Engineer: The target is thioredoxin from Sphingomonas: MTDLRDDEDFAALLAAAGDVPVVIDFWAPWCVPCKTMTPLAEALAADFAESTHFVKVDIDAAPELAARFGVRGVPTFLRLENGSETARLTGLTTRTRLAALFEGDAA

The starting binder is a nanobody: EVQLLESGGGLVQPGGSLRLSCAASGRTSGIYRMAWFRQAPGKERELVSEIYSDGSTNYADSVKGRFTISRDNSKNTLYLQMNSLKPEDTAVYYCNAAGLLPDIAFAYWGQGTLVTVSS

Co-folded model of the target and the binder:
């Protein structure tokens, strides 16, 4: 699991990912609902590792990156395909909905 | 929505003191954590100190014993008393507030106030 720190890390991630989708977990150390969601997201990331990249952004450490995506509420899970956002989930959610984000079926 | 406005920054000599203030306005009743961060040129933003609604506090090792965080709930104002200032404390200081709901947490940032410690 890698935390992105700034726009340079993000650009490098996109270059390395190519056509592979990326799921970003925006979180904060003080975020109580993030403590519920983090183990679930990490388990799903392992399950979908062959088809999806997973990275994290600590909004305390990378506030400008969070602002780039309009993220102020956490947890937020963002799906990118070829650098474009295709889905997001904000707040505490279910395993089924989060799995759909990793699969590409999130509505 | 919460707005944060910092003040109290300025130029001070090494060994001097400053007191930073952060006035919070808007929907402040949900705030459960406030904090000071700082960012020096070319460096990552770092947590300086934080205070939670239960009164607990934490400090970065580099400022322990020199800086004191406090808040006045009646004025919705966060303070940072900075004593024994050093050139390495030079940075833009940012106020941060966190609101917590059962399913989601929010962060709010001020625009920052510059502190320069220089001979």
């Amino acid at each position: 699991m890698t935390d992105l720190r700034d726009d340079e890390d993000f650009a490098a991630l996109l270059a390395a990912a190519g056509d592979v989708p990326v799921v970003i977990d925006f979180w904060a150390p003080w975020c109580v609902p993030c403590k519920t969601m983090t183990p679930l997201a990490e388990a799903l990331a392992a399950d979908f590792a062959e088809s999806t990249h997973f990275v994290k952004v600590d909004i305390d450490a990378a506030p400008e990156l969070a602002a780039r995506f309009g993220v102020r509420g956490v947890p937020t899970f963002l799906r990118l395909e070829n650098g474009s956002e295709t889905a997001r989930l904000t707040g505490l959610t279910t395993r089924t909905r989060l799995a759909a984000l990793f699969e590409g079926d999130a509505a | 929505e919460v707005q944060l406005l910092e003040s109290g920054g300025g130029l001070v000599q090494p060994g001097g003191s400053l007191r930073l203030s952060c006035a919070a306005s808007g929907r402040t009743s949900g705030i459960y954590r406030m904090a000071w961060f700082r960012q020096a040129p070319g460096k990552e933003r770092e947590l300086v100190s934080e205070i939670y609604s239960d009164g607990s506090t934490n400090y970065a090792d580099s400022v322990k014993g020199r800086f004191t965080i406090s808040r006045d709930n009646s004025k919705n104002t966060l303070y940072l008393q900075m004593n024994s200032l050093k050139p390495e404390d030079t940075a833009v200081y940012y106020c941060n507030a966190a609101g917590l709901l059962p399913d989601i947490a929010f962060a709010y940032w001020g625009q920052g106030t510059l502190v320069t410690v220089s001979s």

Where do they meet?

Analyst: Numbering runs sequentially along each chain, without an antibody scheme. The binder's CDR3 loop forms backbone hydrogen bonds with target R72, V74 and L92. Several binder side chains gather around target W30, while framework residues cover target D60 and P63. All structures and binding effects here are computed, and experiments would be needed to confirm them.

Engineer: What do the binder substitutions D103G and F106L do in CDR3?

Analyst: Their predicted effect is positive, so this variant becomes the reference, the design we build on and compare against. Glycine keeps the backbone bond to target L92 but gives up the packing there. Leucine only grazes target G73, where phenylalanine packed, and binder L100 leaves target V32. These losses don't explain the gain.

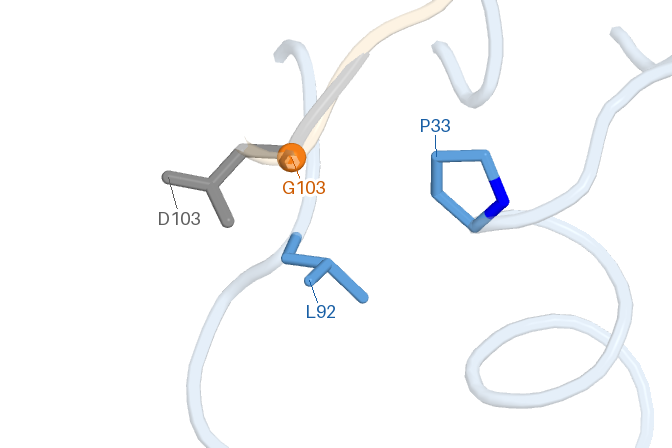
D103G near target P33 and L92, with the old side chain gray, the new one orange and target residues blue. Throughout, dashed lines are the polar contacts of just the one model drawn; the description keeps to bonds found in a majority of the models.

Engineer: What about Y32F in CDR1, Y52L in CDR2 and L106P?

Analyst: The predicted effect is strongly negative, with no reliable binding pose. Phenylalanine lacks the hydroxyl that likely bonds binder Y32 to the backbone of target W30. The other two positions make only glancing contacts, though proline could distort CDR3.

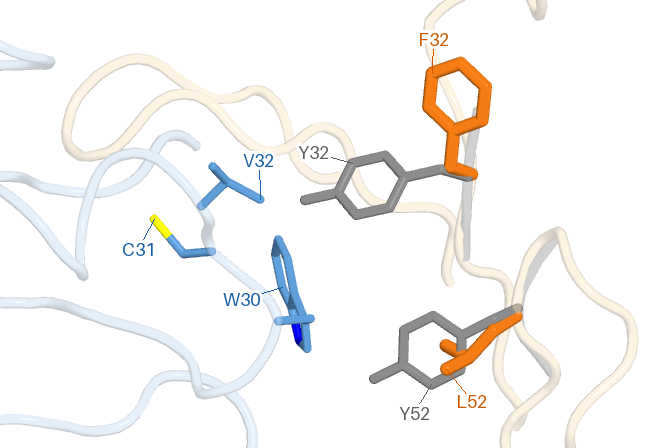
Y32F and Y52L, overlaid on the reference pose, near target W30, C31 and V32.

Engineer: And Y32W alone?

Analyst: It has a large negative predicted effect. Tryptophan rests against target W30 instead of hydrogen bonding to its backbone, and the bigger ring may fit poorly there.

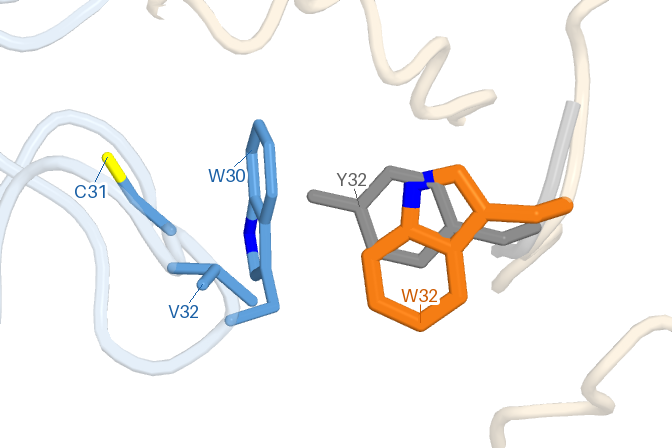
Y32W beside target W30, C31 and V32.

Engineer: How does I104S in CDR3 fare?

Analyst: The prediction is strongly negative. Isoleucine lies against target G73, T90 and G91, whereas serine merely brushes P33, V74 and G91. A small polar group probably cannot cover this glycine-rich surface as a branched hydrocarbon does.

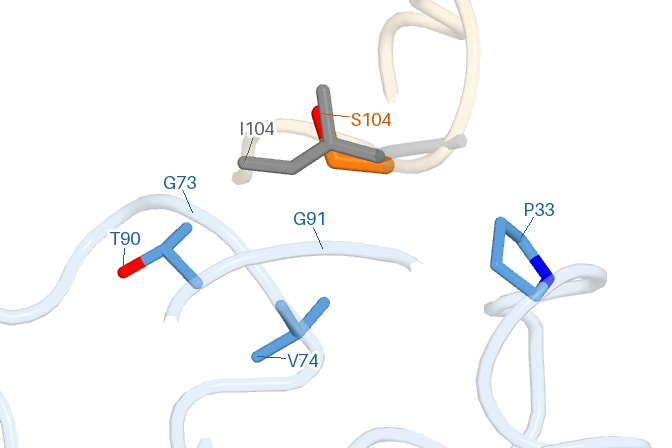
I104S with target P33, G73, V74, T90 and G91.

Engineer: Suppose we combine R33K in CDR1 with G103D and I104T.

Analyst: The predicted effect is sharply negative, and no dependable pose emerges. Binder R33 packs against target W30 and forms a salt bridge with D60; lysine keeps the charge but lacks arginine's flat end. Threonine shrinks the nonpolar surface at 104, and aspartate restores the starting residue at 103. Their contributions can't be separated.

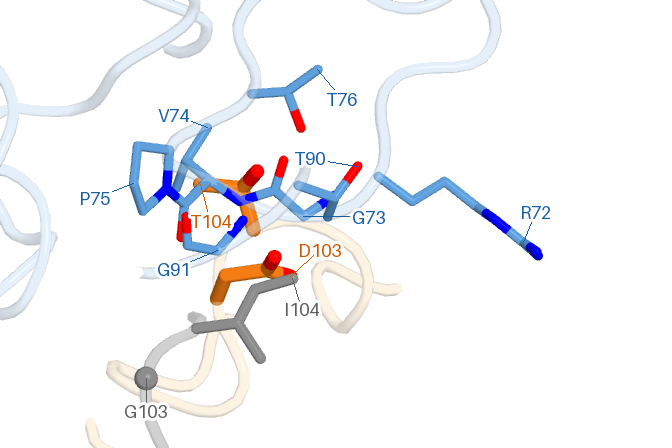
I104T and G103D, overlaid on the reference pose, near target G73, V74, T90 and G91.

Engineer: What happens with A98W and A105I, both in CDR3?

Analyst: This pair is strongly negative in the prediction, leaving the pose unresolved. Both alanines sit against target W30, and binder A105 also bonds to the backbone of target V74. Larger side chains may prevent that close approach.

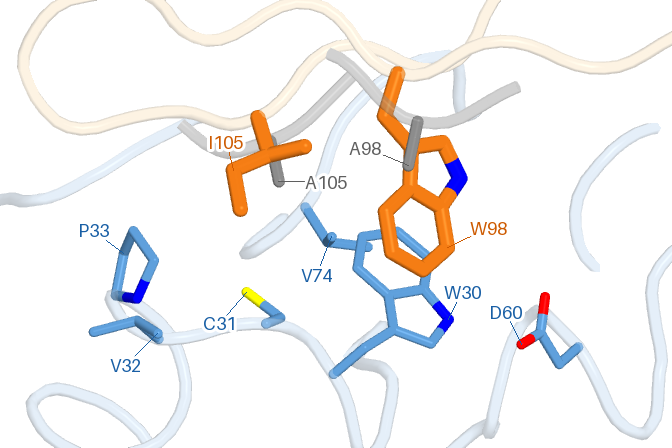
A105I and A98W near target W30, C31, D60 and V74.

Engineer: What does Y32Q do?

Analyst: Its predicted effect is about neutral, and the reference keeps tyrosine. Glutamine makes no lasting target contact, so the hydrogen bond to target W30 looks dispensable. That suggests Y32W suffers from its bulk more than from losing the bond.

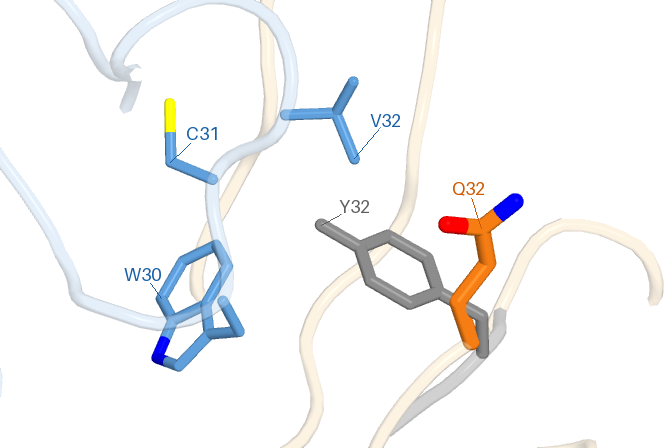
Y32Q beside target W30, C31 and V32.

Engineer: And Y32M, R33P and G103S together?

Analyst: The computed effect is heavily negative, without a credible pose. Proline cannot replace the salt bridge to target D60 and may bend CDR1. Serine could in principle keep the backbone bond to target L92, but no substitution is isolated here.

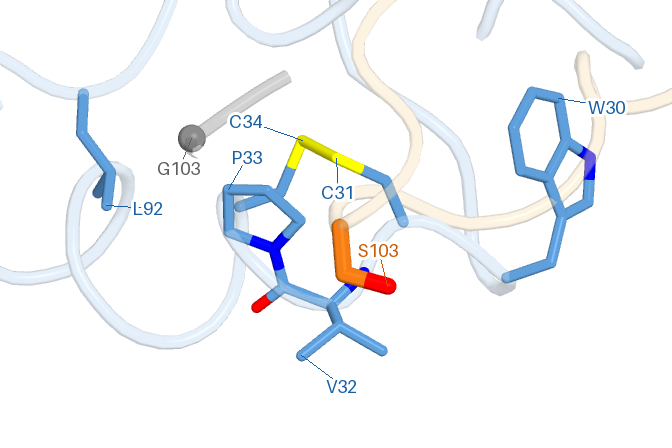
G103S, overlaid on the reference pose, near target V32, P33 and L92.

Engineer: What about A105L by itself?

Analyst: That alone has a strongly negative predicted effect, and the binder can't be placed reliably. Alanine fits against target W30 and C31 while its backbone bonds to V74. Leucine probably needs more room than this arrangement offers.

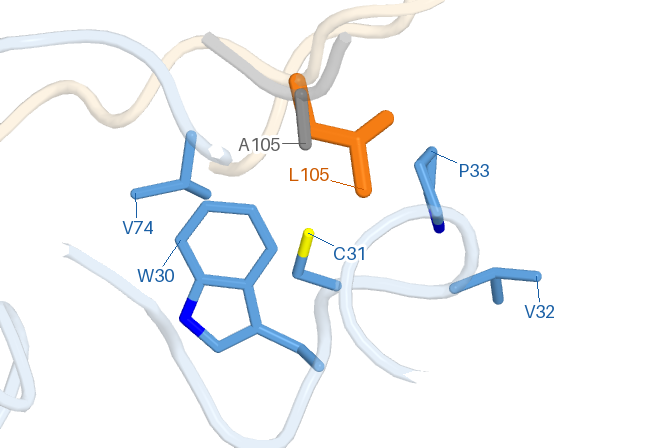
A105L among target W30, C31, P33 and V74.

Engineer: How do R33K, Y52W and the CDR3 substitution L100P combine?

Analyst: The prediction is very negative, with no settled pose. The variant alters the arginine that reaches target W30 and D60, enlarges a ring beside W30, and removes the leucine lying on target P33. Both R33K variants fare badly, but each carries other changes.

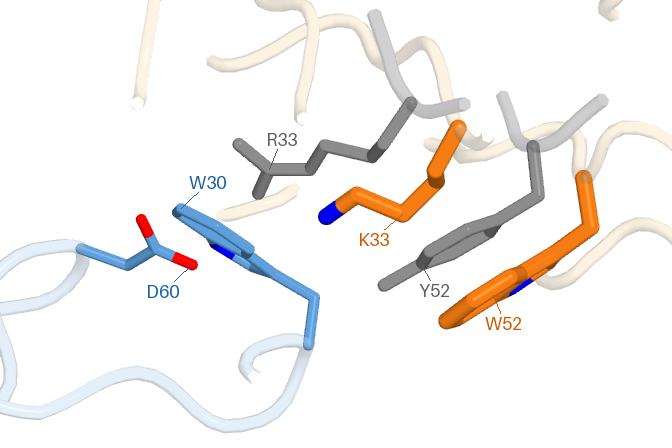
R33K and Y52W near target W30 and D60.

Engineer: And L100I with L106N?

Analyst: A large negative effect is predicted, and the pose is uncertain. Isoleucine branches closer to the backbone, which might spoil the fit on target P33. Asparagine puts a polar group where leucine skims target R72 and G73. Those modest contacts hardly explain so large a drop.

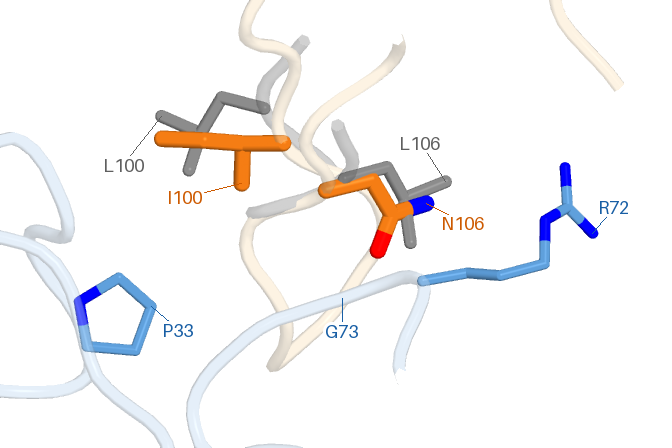
L106N and L100I with target P33, R72 and G73.

Engineer: What comes of G103A, I104L and A105P?

Analyst: The predicted effect is strongly negative, with no trustworthy pose. This stretch bonds to the backbones of target L92 and V74, with binder I104 packed between. Proline lacks an amide hydrogen and could break that pairing, though the other substitutions may also matter.

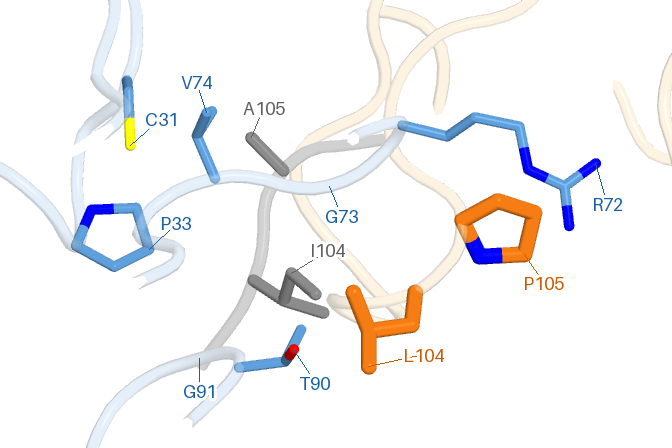
I104L and A105P, overlaid on the reference pose, near target C31, G73, V74 and G91.

Engineer: What about R33F and A105M?

Analyst: They are strongly negative in the prediction and yield no convincing complex. Phenylalanine cannot form the salt bridge to target D60, and methionine probably crowds target W30 and C31, as suspected for A105L.

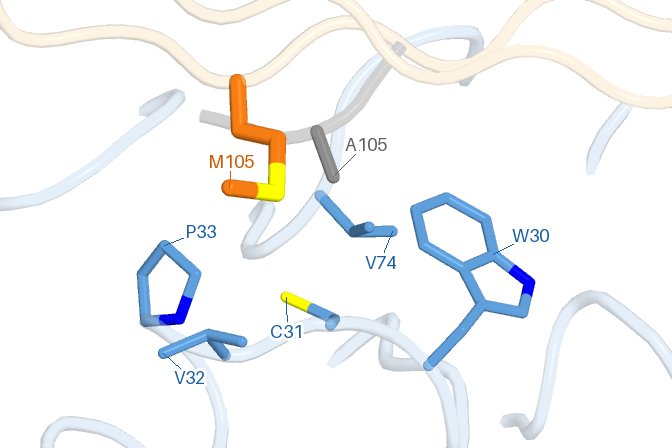
A105M near target W30, C31 and V74.

Engineer: How does A107F in CDR3 fare?

Analyst: The predicted effect is positive, and F107 joins the reference. Alanine touches target W30 and bonds to the backbone of R72. Phenylalanine keeps both contacts and adds packing against target I59, V71, R72 and G73, apparently filling a largely nonpolar hollow.

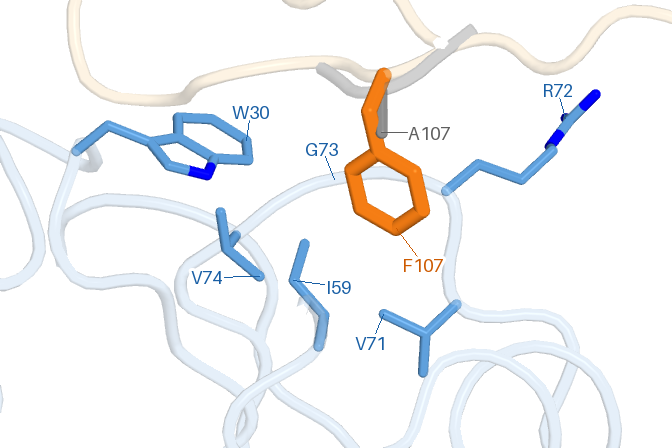
A107F among target W30, I59, V71, R72 and G73.

Engineer: What do Y52E, A98L and L100R do from there?

Analyst: Their predicted effect is strongly negative. Glutamate loses tyrosine's packing on target W30, and arginine loses leucine's on P33. Binder L98 still touches W30 and A105 gains contact with target C31, but binder Y32 and R33 let go of W30, and the salt bridge to D60 disappears. New charges or added bulk may be unsettling this cluster.

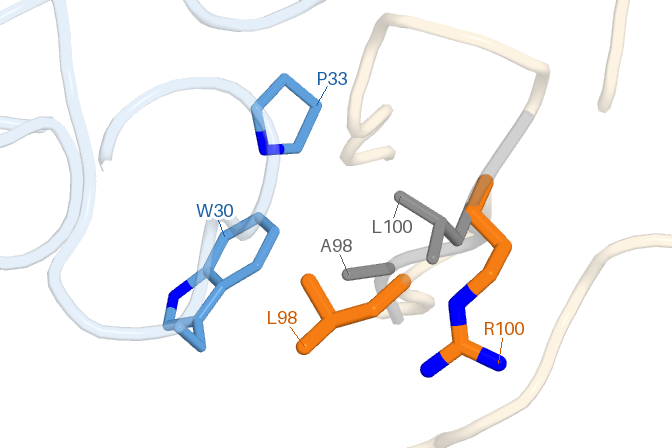
A98L and L100R near target W30 and P33.

Engineer: And I104V, A105G and F107A?

Analyst: Together they have a large negative predicted effect. The backbone bonds survive, but position 107 loses its broad packing, binder residues 52 and 105 lose target W30, and valine trades target T90 for V74. Binder E44 and E50 move away from like charges on target D6 and D60, evidently without compensating. Removing the ring probably contributes, given the A107F result.

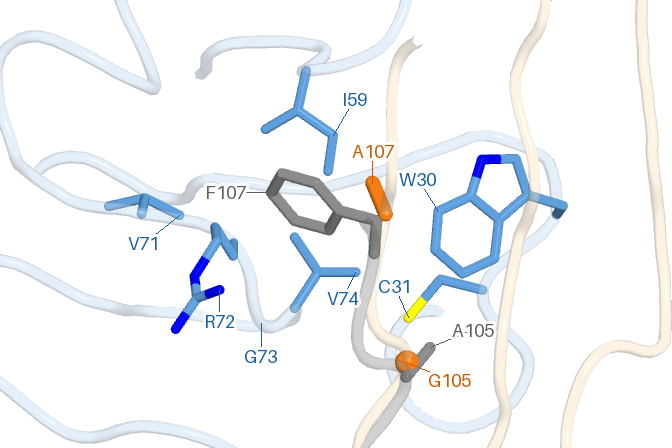
F107A and A105G with target W30, I59, V71 and V74.

Engineer: What about Y32W, L100I and F107Y?

Analyst: The prediction is negative. Tyrosine adds hydrogen bonds to target D60 and the I59 backbone, but stops packing against V71, R72 and G73. Isoleucine loses target P33, and tryptophan again swaps a hydrogen bond for packing on target W30. Since Y32W is unfavorable alone, tyrosine's own effect remains unclear.

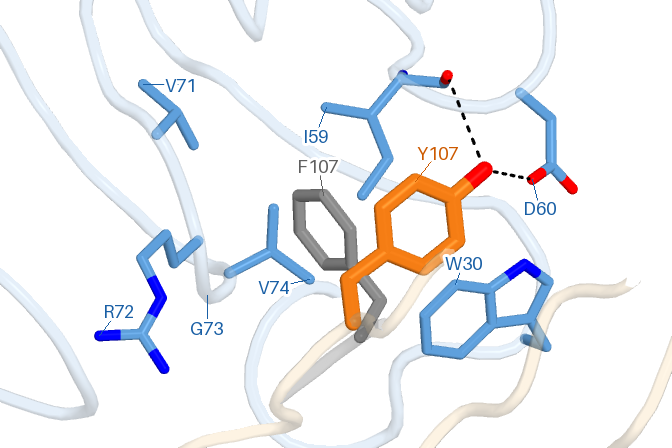
F107Y near target W30, I59, D60 and V71.

Engineer: What happens with G99V, G103N and A105G in CDR3?

Analyst: The predicted effect is positive, and all three enter the reference. Asparagine keeps the backbone bond to target L92 and adds packing there. Glycine keeps the bond to target V74 but leaves W30, while binder Y32 loses its hydrogen bond. Position 99 has no persistent target contact before or after, so valine might act through loop shape. No one substitution can take the credit.

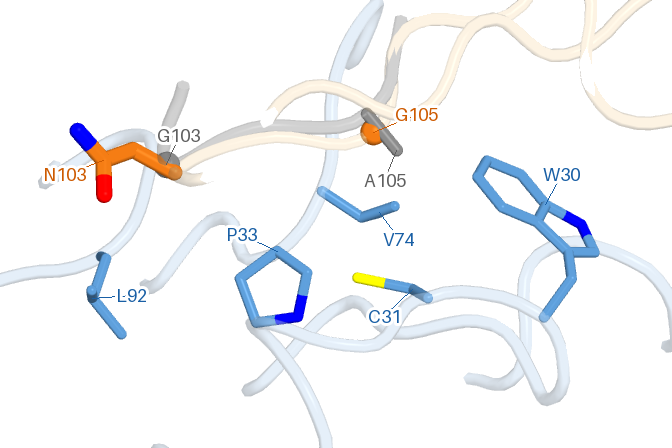
A105G and G103N with target W30, V74 and L92.

Engineer: And N103W with I104F?

Analyst: That pair has a negative predicted effect. Tryptophan retains both contacts with target L92, but phenylalanine only skims P33, V74, P75 and G91, whereas isoleucine sits firmly on G73 and G91. Binder E50 also moves away from target D60. The ring's poorer fit at 104 is a plausible cause.

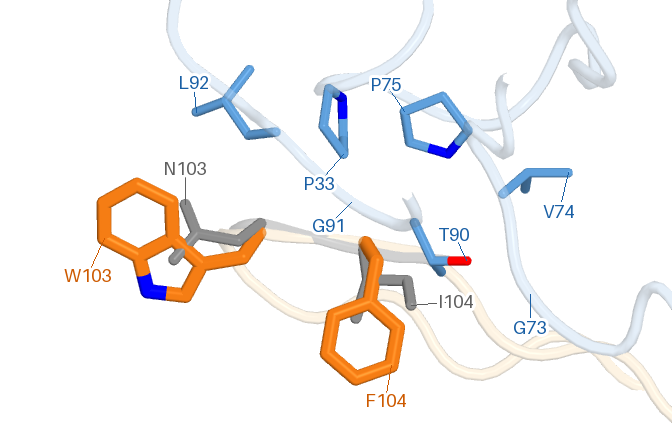
N103W and I104F near target G73, P75, G91 and L92.

Engineer: Which design comes out best overall?

Analyst: The one carrying G99V, D103N, A105G, F106L and A107F relative to the start. Their combined predicted effect is strongly positive, and the interface is modelled with confidence.

Its sequence is: EVQLLESGGGLVQPGGSLRLSCAASGRTSGIYRMAWFRQAPGKERELVSEIYSDGSTNYADSVKGRFTISRDNSKNTLYLQMNSLKPEDTAVYYCNAAVLLPNIGLFYWGQGTLVTVSS

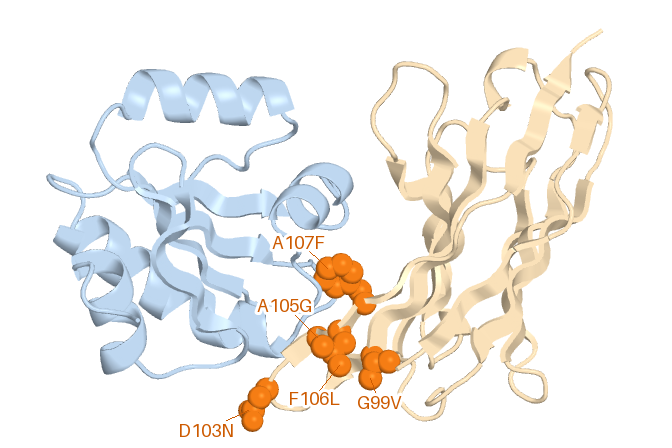
The whole final complex, with the target pale blue, the binder pale orange and side chains that differ from the start as orange spheres.

Engineer: What does this target want from a binder?

Analyst: The predictions favor a CDR3 whose backbone at 103, 105 and 107 pairs with target L92, V74 and R72. They favor phenylalanine at 107 beside target I59 and V71, isoleucine at 104 over target G73 and G91, and only alanine or glycine at 105. Position 103 accommodates glycine or asparagine.

The best design also keeps binder R33, Y52 and A98 around target W30, with R33 bridging to D60 and L100 resting on target V32. Its framework contacts target P63 and E64, though no variant probes those positions.

The predictions argue against bulk at binder position 105, tryptophan at 32 and serine at 104. With less certainty, because the substitutions come in groups, they also discourage loop prolines, replacing R33, and new charges at 52 and 100.